Designing a minibinder against a Staphylococcus DUF1798 protein

How do you fit a small protein to a surface that is both greasy and charged? The site on our target, a DUF1798 domain-containing protein from Staphylococcus, mixes aromatic rings with acidic and basic side chains. A binder has to cover the nonpolar parts without stranding a charge away from water or a partner.

Target sequence: MDTMLINDLINELHTIEDRYNIVKNSETNYDFYEVVYPYSQAIDTKLENLIKLKPQIIQLSYMNANKFDLLIKSYKELSVDCHFYRTSKKLFNEKLKAVNYDLNYIYQTIEG

Starting binder sequence: NEEEEELEELLRAYAKMYHRLAARIRKRARENGDAEQARKELKFAKRVMDILMEDLEEMLEEEEEQ

Predicted structure:
Amino acid sequence: MDTMLINDLINELHTIEDRYNIVKNSETNYDFYEVVYPYSQAIDTKLENLIKLKPQIIQLSYMNANKFDLLIKSYKELSVDCHFYRTSKKLFNEKLKAVNYDLNYIYQTIEG
Amino acid sequence: NEEEEELEELLRAYAKMYHRLAARIRKRARENGDAEQARKELKFAKRVMDILMEDLEEMLEEEEEQ
Repeated sequence: MDTMLINDLINELHTIEDRYNIVKNSETNYDFYEVVYPYSQAIDTKLENLIKLKPQIIQLSYMNANKFDLLIKSYKELSVDCHFYRTSKKLFNEKLKAVNYDLNYIYQTIEG
Repeated sequence: NEEEEELEELLRAYAKMYHRLAARIRKRARENGDAEQARKELKFAKRVMDILMEDLEEMLEEEEEQ
């Protein structure tokens, strides 16, 4: 199972958090065409590769199909949410923490 | 009340953003002659709006729990 992909997604959460902090402090949204769209496309590509590992990931004791689907959904939402200053800080942080927790669980469990 | 005014402000801001994005997509489609790319961009714009609207629904549910 490819742990490099999972570690890459964990590290990418830092970029997501940084973008949100910038937009929240500046109250200036990112450009749709130059920033939001290409970023979300890159994230979708990474997530499609993670989805290929779903059969193995949902076998882990803390995981199941519903939790995995929520992880994917939440990551996709974060990749958009982080670009809008009107995104609720509470909602953003809750999604970020949940996604980070799940990805670290998967990573640690696979690494053993 | 103040919470209803904040919700209406957010809805107006998101509607304005979507309208501007749709207009830009249509303009770029005319300039580039690429209907397939315009369709992909519009689909993504809809995805953005769906995400932001779901966030608003969640905020309303949290306020009801108080």

The binder has 66 residues and meets the target with two helices. Every structure and effect on binding here comes from computation, not experiment. Each variant is made from the best design so far and compared with it.

1. What does Y14K do in the binder's first helix? Prediction: it is computed to be unfavorable. Binder Tyr14 lies against target Arg86, and with lysine the model finds no reliable placement for the binder. Trading a ring for a positive charge beside arginine may replace packing with repulsion. Tyr14 stays.

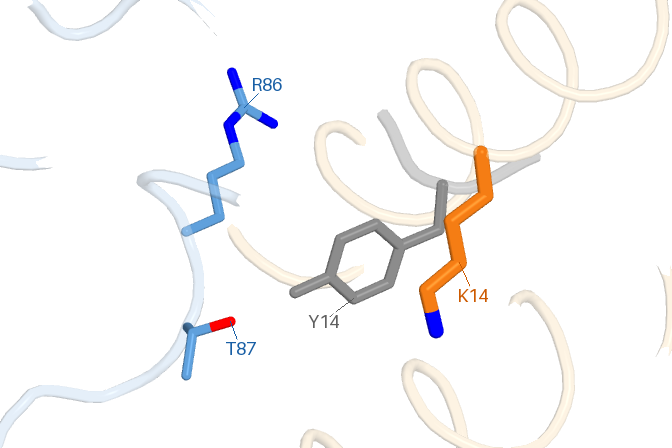
Y14K near target Arg86 and Thr87, with the old side chain gray, the new one orange and target residues blue. Dashes in these pictures mark polar contacts in a single prediction; the text follows the consensus of the predictions, so the two can differ.

2. How does R47Y fare in the second helix? Prediction: it is expected to weaken binding. Binder Arg47 hydrogen-bonds to target Ser40 and forms a salt bridge, a pairing of opposite charges, with target Asp44. Tyrosine cannot supply that charge, a plausible cause, though the variant's modelled position is uncertain. The starting design stands.

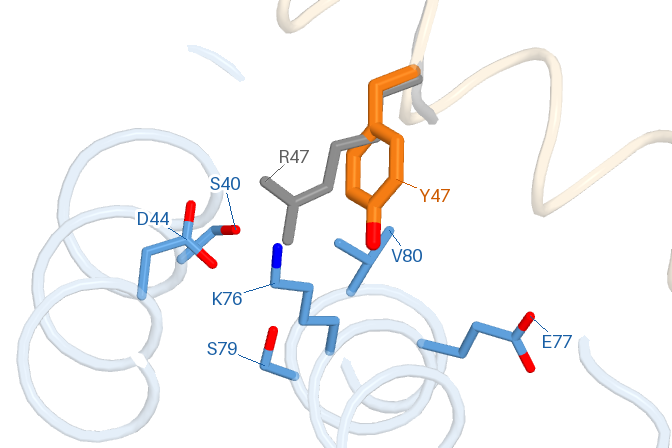
R47Y with target Ser40, Asp44, Lys76 and Val80.

3. What happens with A13E and A45L, one in each helix? Prediction: the pair is predicted to stabilize the complex. Binder Ala13 simply rests against target Arg86, whereas Glu13 forms a salt bridge with it. Binder Leu45 covers target Phe32, which alanine only grazed, and binder Leu52 now meets target Phe84. Either mutation could be responsible, and both are carried forward.

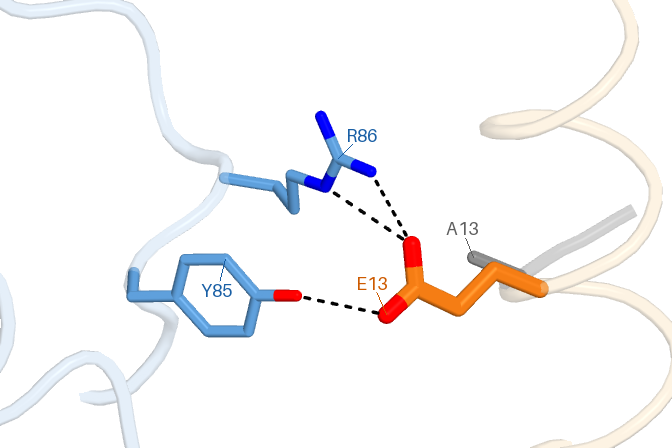
A13E beside target Tyr85 and Arg86.

4. What about K40W with L52E, both in the second helix? Prediction: modelled binding is much weaker, and the pair is dropped. Binder Lys40 only brushes target Tyr37, while binder Leu52 sits against target Phe84. The variant has no dependable docking arrangement. A charge against phenylalanine could be costly, but so could the bulk of tryptophan.

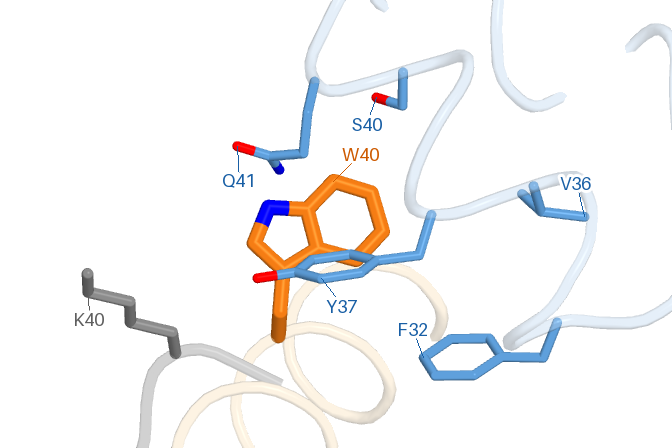
K40W laid onto the earlier design's pose, near target Phe32, Tyr37 and Gln41.

5. What is the effect of R28Q in the first helix? Prediction: computed binding is essentially unchanged. Binder Arg28 leans on target Tyr33, and the shorter, neutral glutamine hardly reaches that ring. This contact therefore seems to contribute little. The best design so far keeps Arg28.

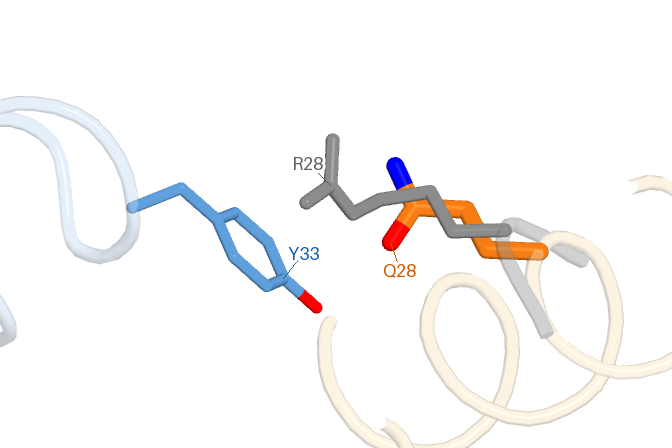
R28Q next to target Tyr33.

6. How does the binder respond to E13L with E62D? Prediction: the pair is predicted to destabilize the complex. Binder Leu13 gives up the salt bridge to target Arg86 and scarcely contacts it, and binder Tyr14 loses its packing there too. In the second helix, binder Asp62 preserves glutamate's salt bridge to target Lys90 but not its packing. Either site might be responsible, and neither mutation is kept.

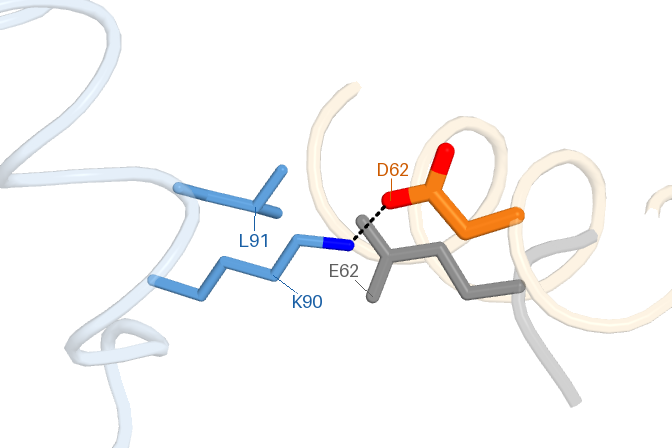
E62D with target Lys90 and Leu91.

7. What does R47H do? Prediction: by the model, this variant is far less likely to bind. Histidine is shorter than arginine and mostly uncharged at neutral pH, so it probably cannot reproduce the links to target Ser40 and Asp44. Its actual contacts cannot be read from so uncertain a structure. Binder Arg47 remains.

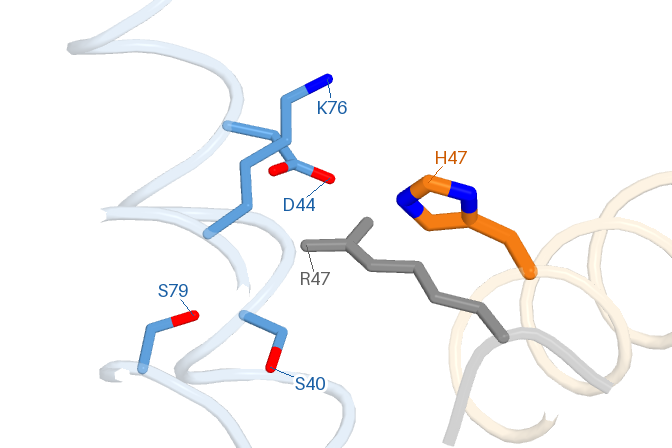
R47H among target Ser40, Asp44, Lys76 and Ser79.

8. What comes of combining I25M and E62Y? Prediction: the pair is computed to be strongly unfavorable and is discarded. Binder Ile25, in the first helix, makes a backbone hydrogen bond to target Tyr33, and binder Glu62 pairs with target Lys90. Methionine changes the shape at one site and tyrosine removes the charge at the other. Without a trustworthy structure, the cause stays unresolved.

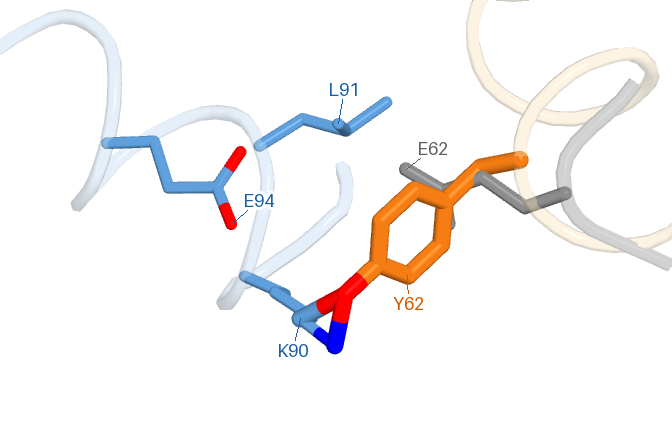
E62Y near target Lys90, Leu91 and Glu94.

9. How does F44W fare in the second helix? Prediction: it is expected to weaken binding greatly. Binder Phe44 nestles among target Phe32, Val36, Tyr37, Ser40 and Val80. With tryptophan, the model cannot settle on a binding geometry. The larger double ring may not fit a space that suits phenylalanine, which stays.

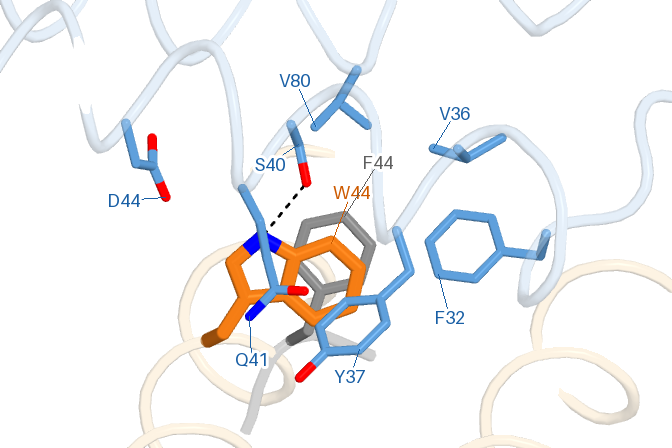
F44W among target Phe32, Val36, Tyr37, Ser40 and Val80.

10. What about E41Y, a helical turn away? Prediction: modelled binding is stronger. Binder Glu41 touches target Tyr33 and hydrogen-bonds to it. Tyrosine gives up that bond but lies against both Tyr33 and Tyr37 of the target. Covering this aromatic patch with another ring appears to be worth more than the polar contact. E41Y joins the best design so far.

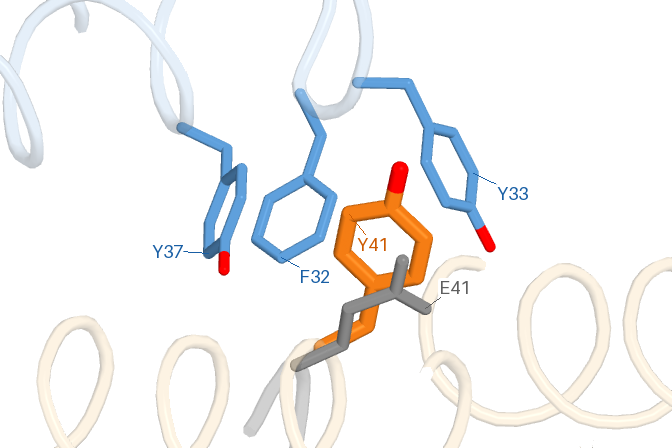
E41Y with target Phe32, Tyr33 and Tyr37.

11. What happens when R28W accompanies R47Y? Prediction: the pair is predicted to destabilize the complex severely. Binder Trp28 loses arginine's contact with target Tyr33 and finds no lasting partner. Binder Tyr47 exchanges the bonds to target Ser40 and Asp44 for glancing contact with target Lys76 and Val80. This agrees with R47Y alone, although tryptophan may add a cost. Both are dropped.

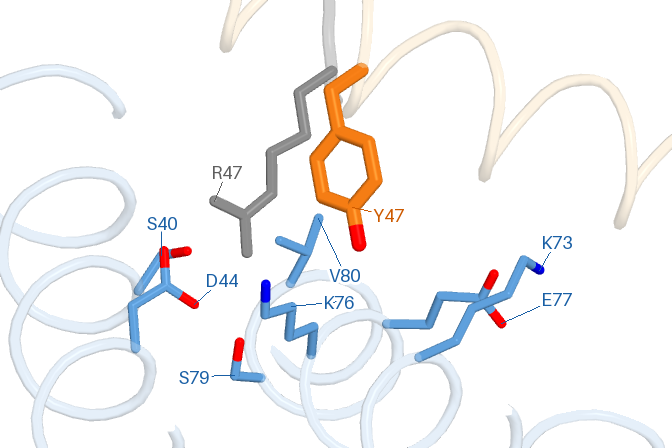
R47Y with target Ser40, Asp44, Lys73, Lys76 and Val80.

12. What is the effect of F44L? Prediction: computed binding is much weaker. Leucine keeps most of phenylalanine's neighbors but loses target Ser40, and the binder shifts. Binder Ile25 and Leu45 lose their packing against target Tyr33 and Phe32, respectively, and binder Arg47 loses its hydrogen bond to Ser40. New contacts, including a salt bridge from Arg47 to target Glu77, apparently fail to compensate. Phe44 stays, and its ring may help set the binder's position.

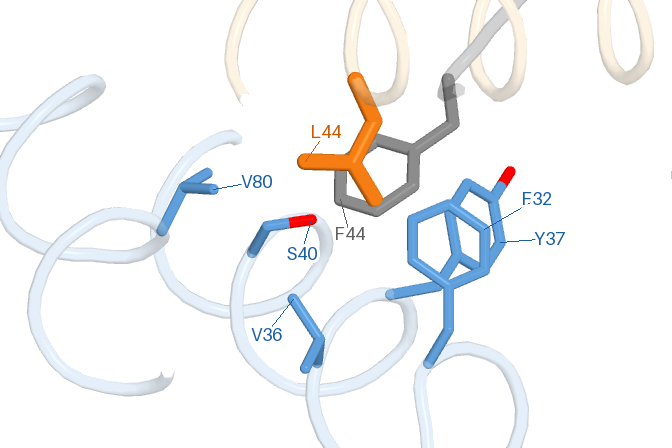
F44L surrounded by target Phe32, Val36, Tyr37, Ser40 and Val80.

13. How do F44I and D55L fare together in the second helix? Prediction: they are computed to be unfavorable, and neither is kept. Binder Ile44 misses target Val36 and Ser40, and the binder shifts much as it does with leucine. Binder Leu55 meets target Arg86, whereas Asp55 paired with target Lys95 but sat close to the target's acidic Glu77 and Asp81. Relieving that repulsion might explain why the loss is smaller than with F44L, but D55L is not tested alone.

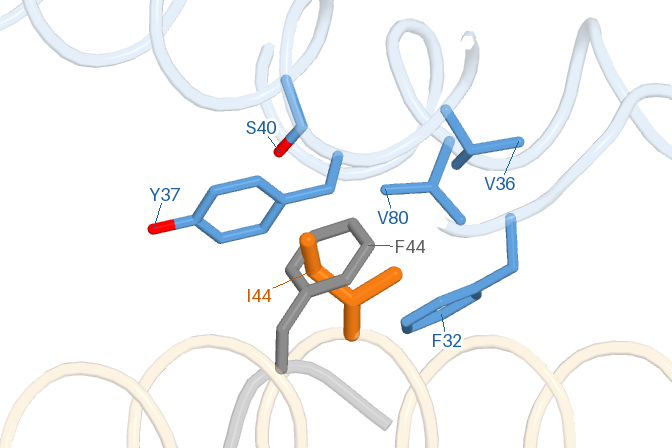
F44I with target Phe32, Val36, Tyr37, Ser40 and Val80.

14. What does R24I do in the first helix? Prediction: it is expected to weaken binding sharply. Binder Arg24 forms a salt bridge with target Asp31 and rests against target Tyr33. Isoleucine offers no polar group to this loop, which may be why the model can no longer place the binder reliably. The mutation is dropped.

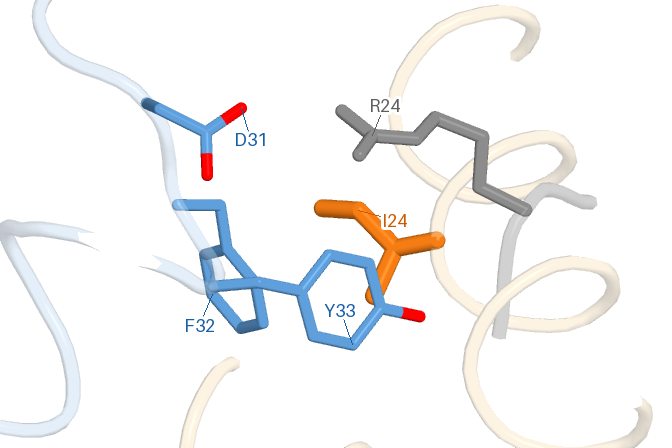
R24I laid onto the earlier design's pose, near target Asp31, Phe32 and Tyr33.

15. What about R24V? Prediction: this variant is also far less likely to bind, by the model. Like isoleucine, valine branches close to the backbone, and its side chain cannot hydrogen-bond to target Asp31 or Tyr33. Either trait could matter, but the structure is too uncertain to say. The best design so far is unchanged.

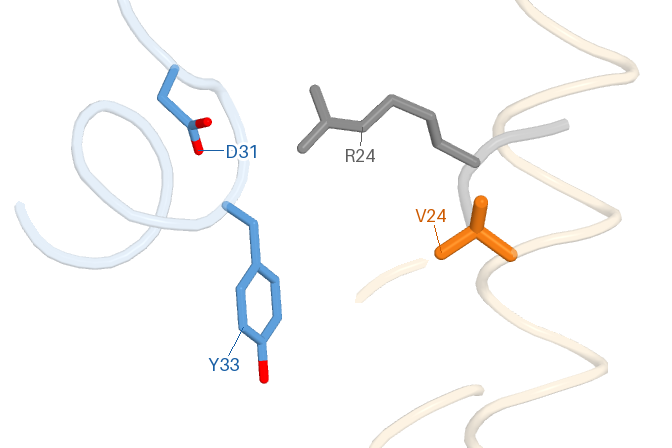
R24V beside target Asp31 and Tyr33.

16. What comes of E13I with E62A? Prediction: modelled binding stays about the same. Binder Ile13 replaces the salt bridge to target Arg86 with packing, while binder Ala62 loses the bridge to target Lys90 but escapes the like charge of target Glu94. These effects may cancel, and neither bridge looks indispensable. Both binder glutamates are retained.

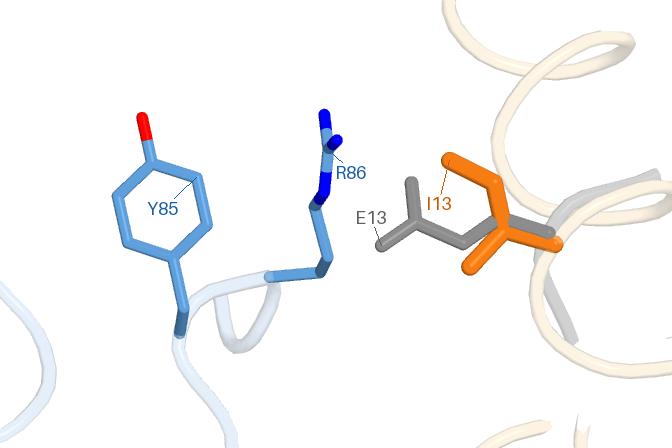
E13I next to target Tyr85 and Arg86.

17. How does R24D fare? Prediction: it is predicted to strengthen binding greatly, and it is carried forward. Binder Asp24 forfeits the salt bridge to target Asp31 but hydrogen-bonds to target Tyr33 while still lying against it. Binder Ile25 gains contact with target Phe32, and binder Ile51 with target Asp81. Binder Asp55 leaves both the repulsion of Asp81 and its bridge to target Lys95, bonding instead to the backbone of target Ser88. The benefit may come from the new bond to Tyr33 together with these wider adjustments.

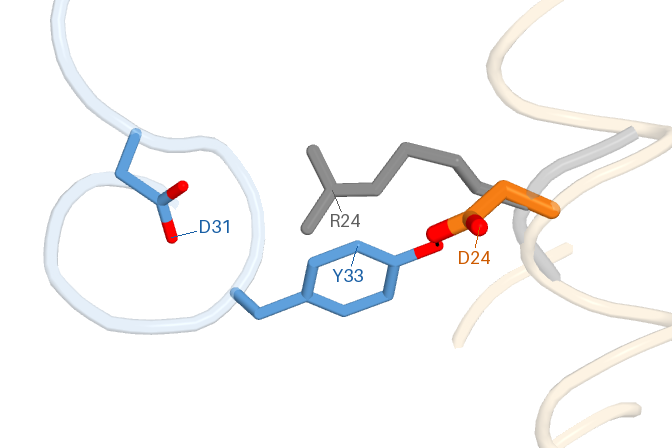
R24D with target Asp31 and Tyr33.

18. What is the effect of I51V in the second helix? Prediction: it is computed to be roughly neutral. Valine is a carbon smaller than isoleucine yet reaches the same target residues, Glu77, Val80 and Asp81, so the extra carbon seems dispensable. The binder keeps Ile51.

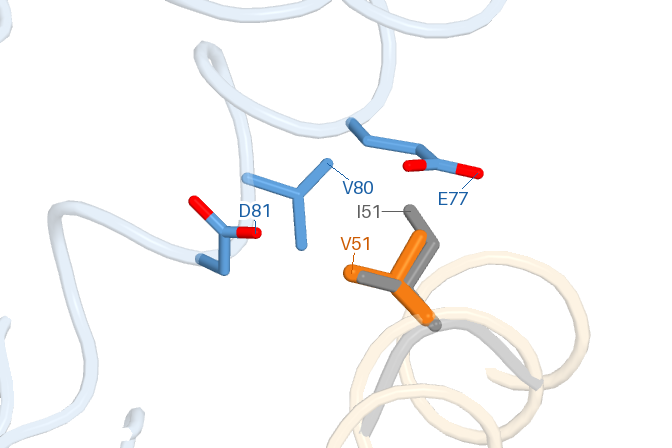
I51V among target Glu77, Val80 and Asp81.

The best design overall carries A13E, R24D, E41Y and A45L. Its interface is modelled with confidence, and its predicted binding is much stronger than that of the starting design.

Final binder sequence: NEEEEELEELLREYAKMYHRLAADIRKRARENGDAEQARKYLKFLKRVMDILMEDLEEMLEEEEEQ

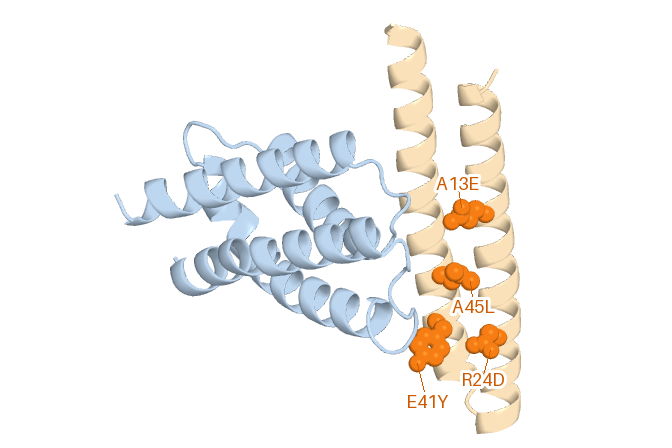
The whole final complex, with the target pale blue, the binder pale orange and side chains that differ from the start as orange spheres.

What does this target want from a binder? The predictions favor a close fit to the aromatic patch formed by its Phe32, Tyr33 and Tyr37. On the binder, that means phenylalanine at position 44, where larger and smaller replacements fare worse, and tyrosine at 41. Position 24 favors a polar side chain, above all an aspartate that can hydrogen-bond to target Tyr33. Charge alone would be a poor guide there, since aspartate outperforms an arginine that pairs with target Asp31.

Around that patch, the predictions favor binder Arg47 facing target Ser40 and Asp44, and binder Tyr14 against target Arg86. Binder Glu13 and Leu45 help as a pair, though their separate shares are unknown. There is more freedom at binder positions 28 and 51, which tolerate glutamine and valine, respectively.

The computed results argue against changing the size of binder Phe44, replacing Arg47 with a ring, or putting a branched nonpolar residue at 24 or lysine at 14. More tentatively, they favor keeping binder position 52 nonpolar where it meets target Phe84.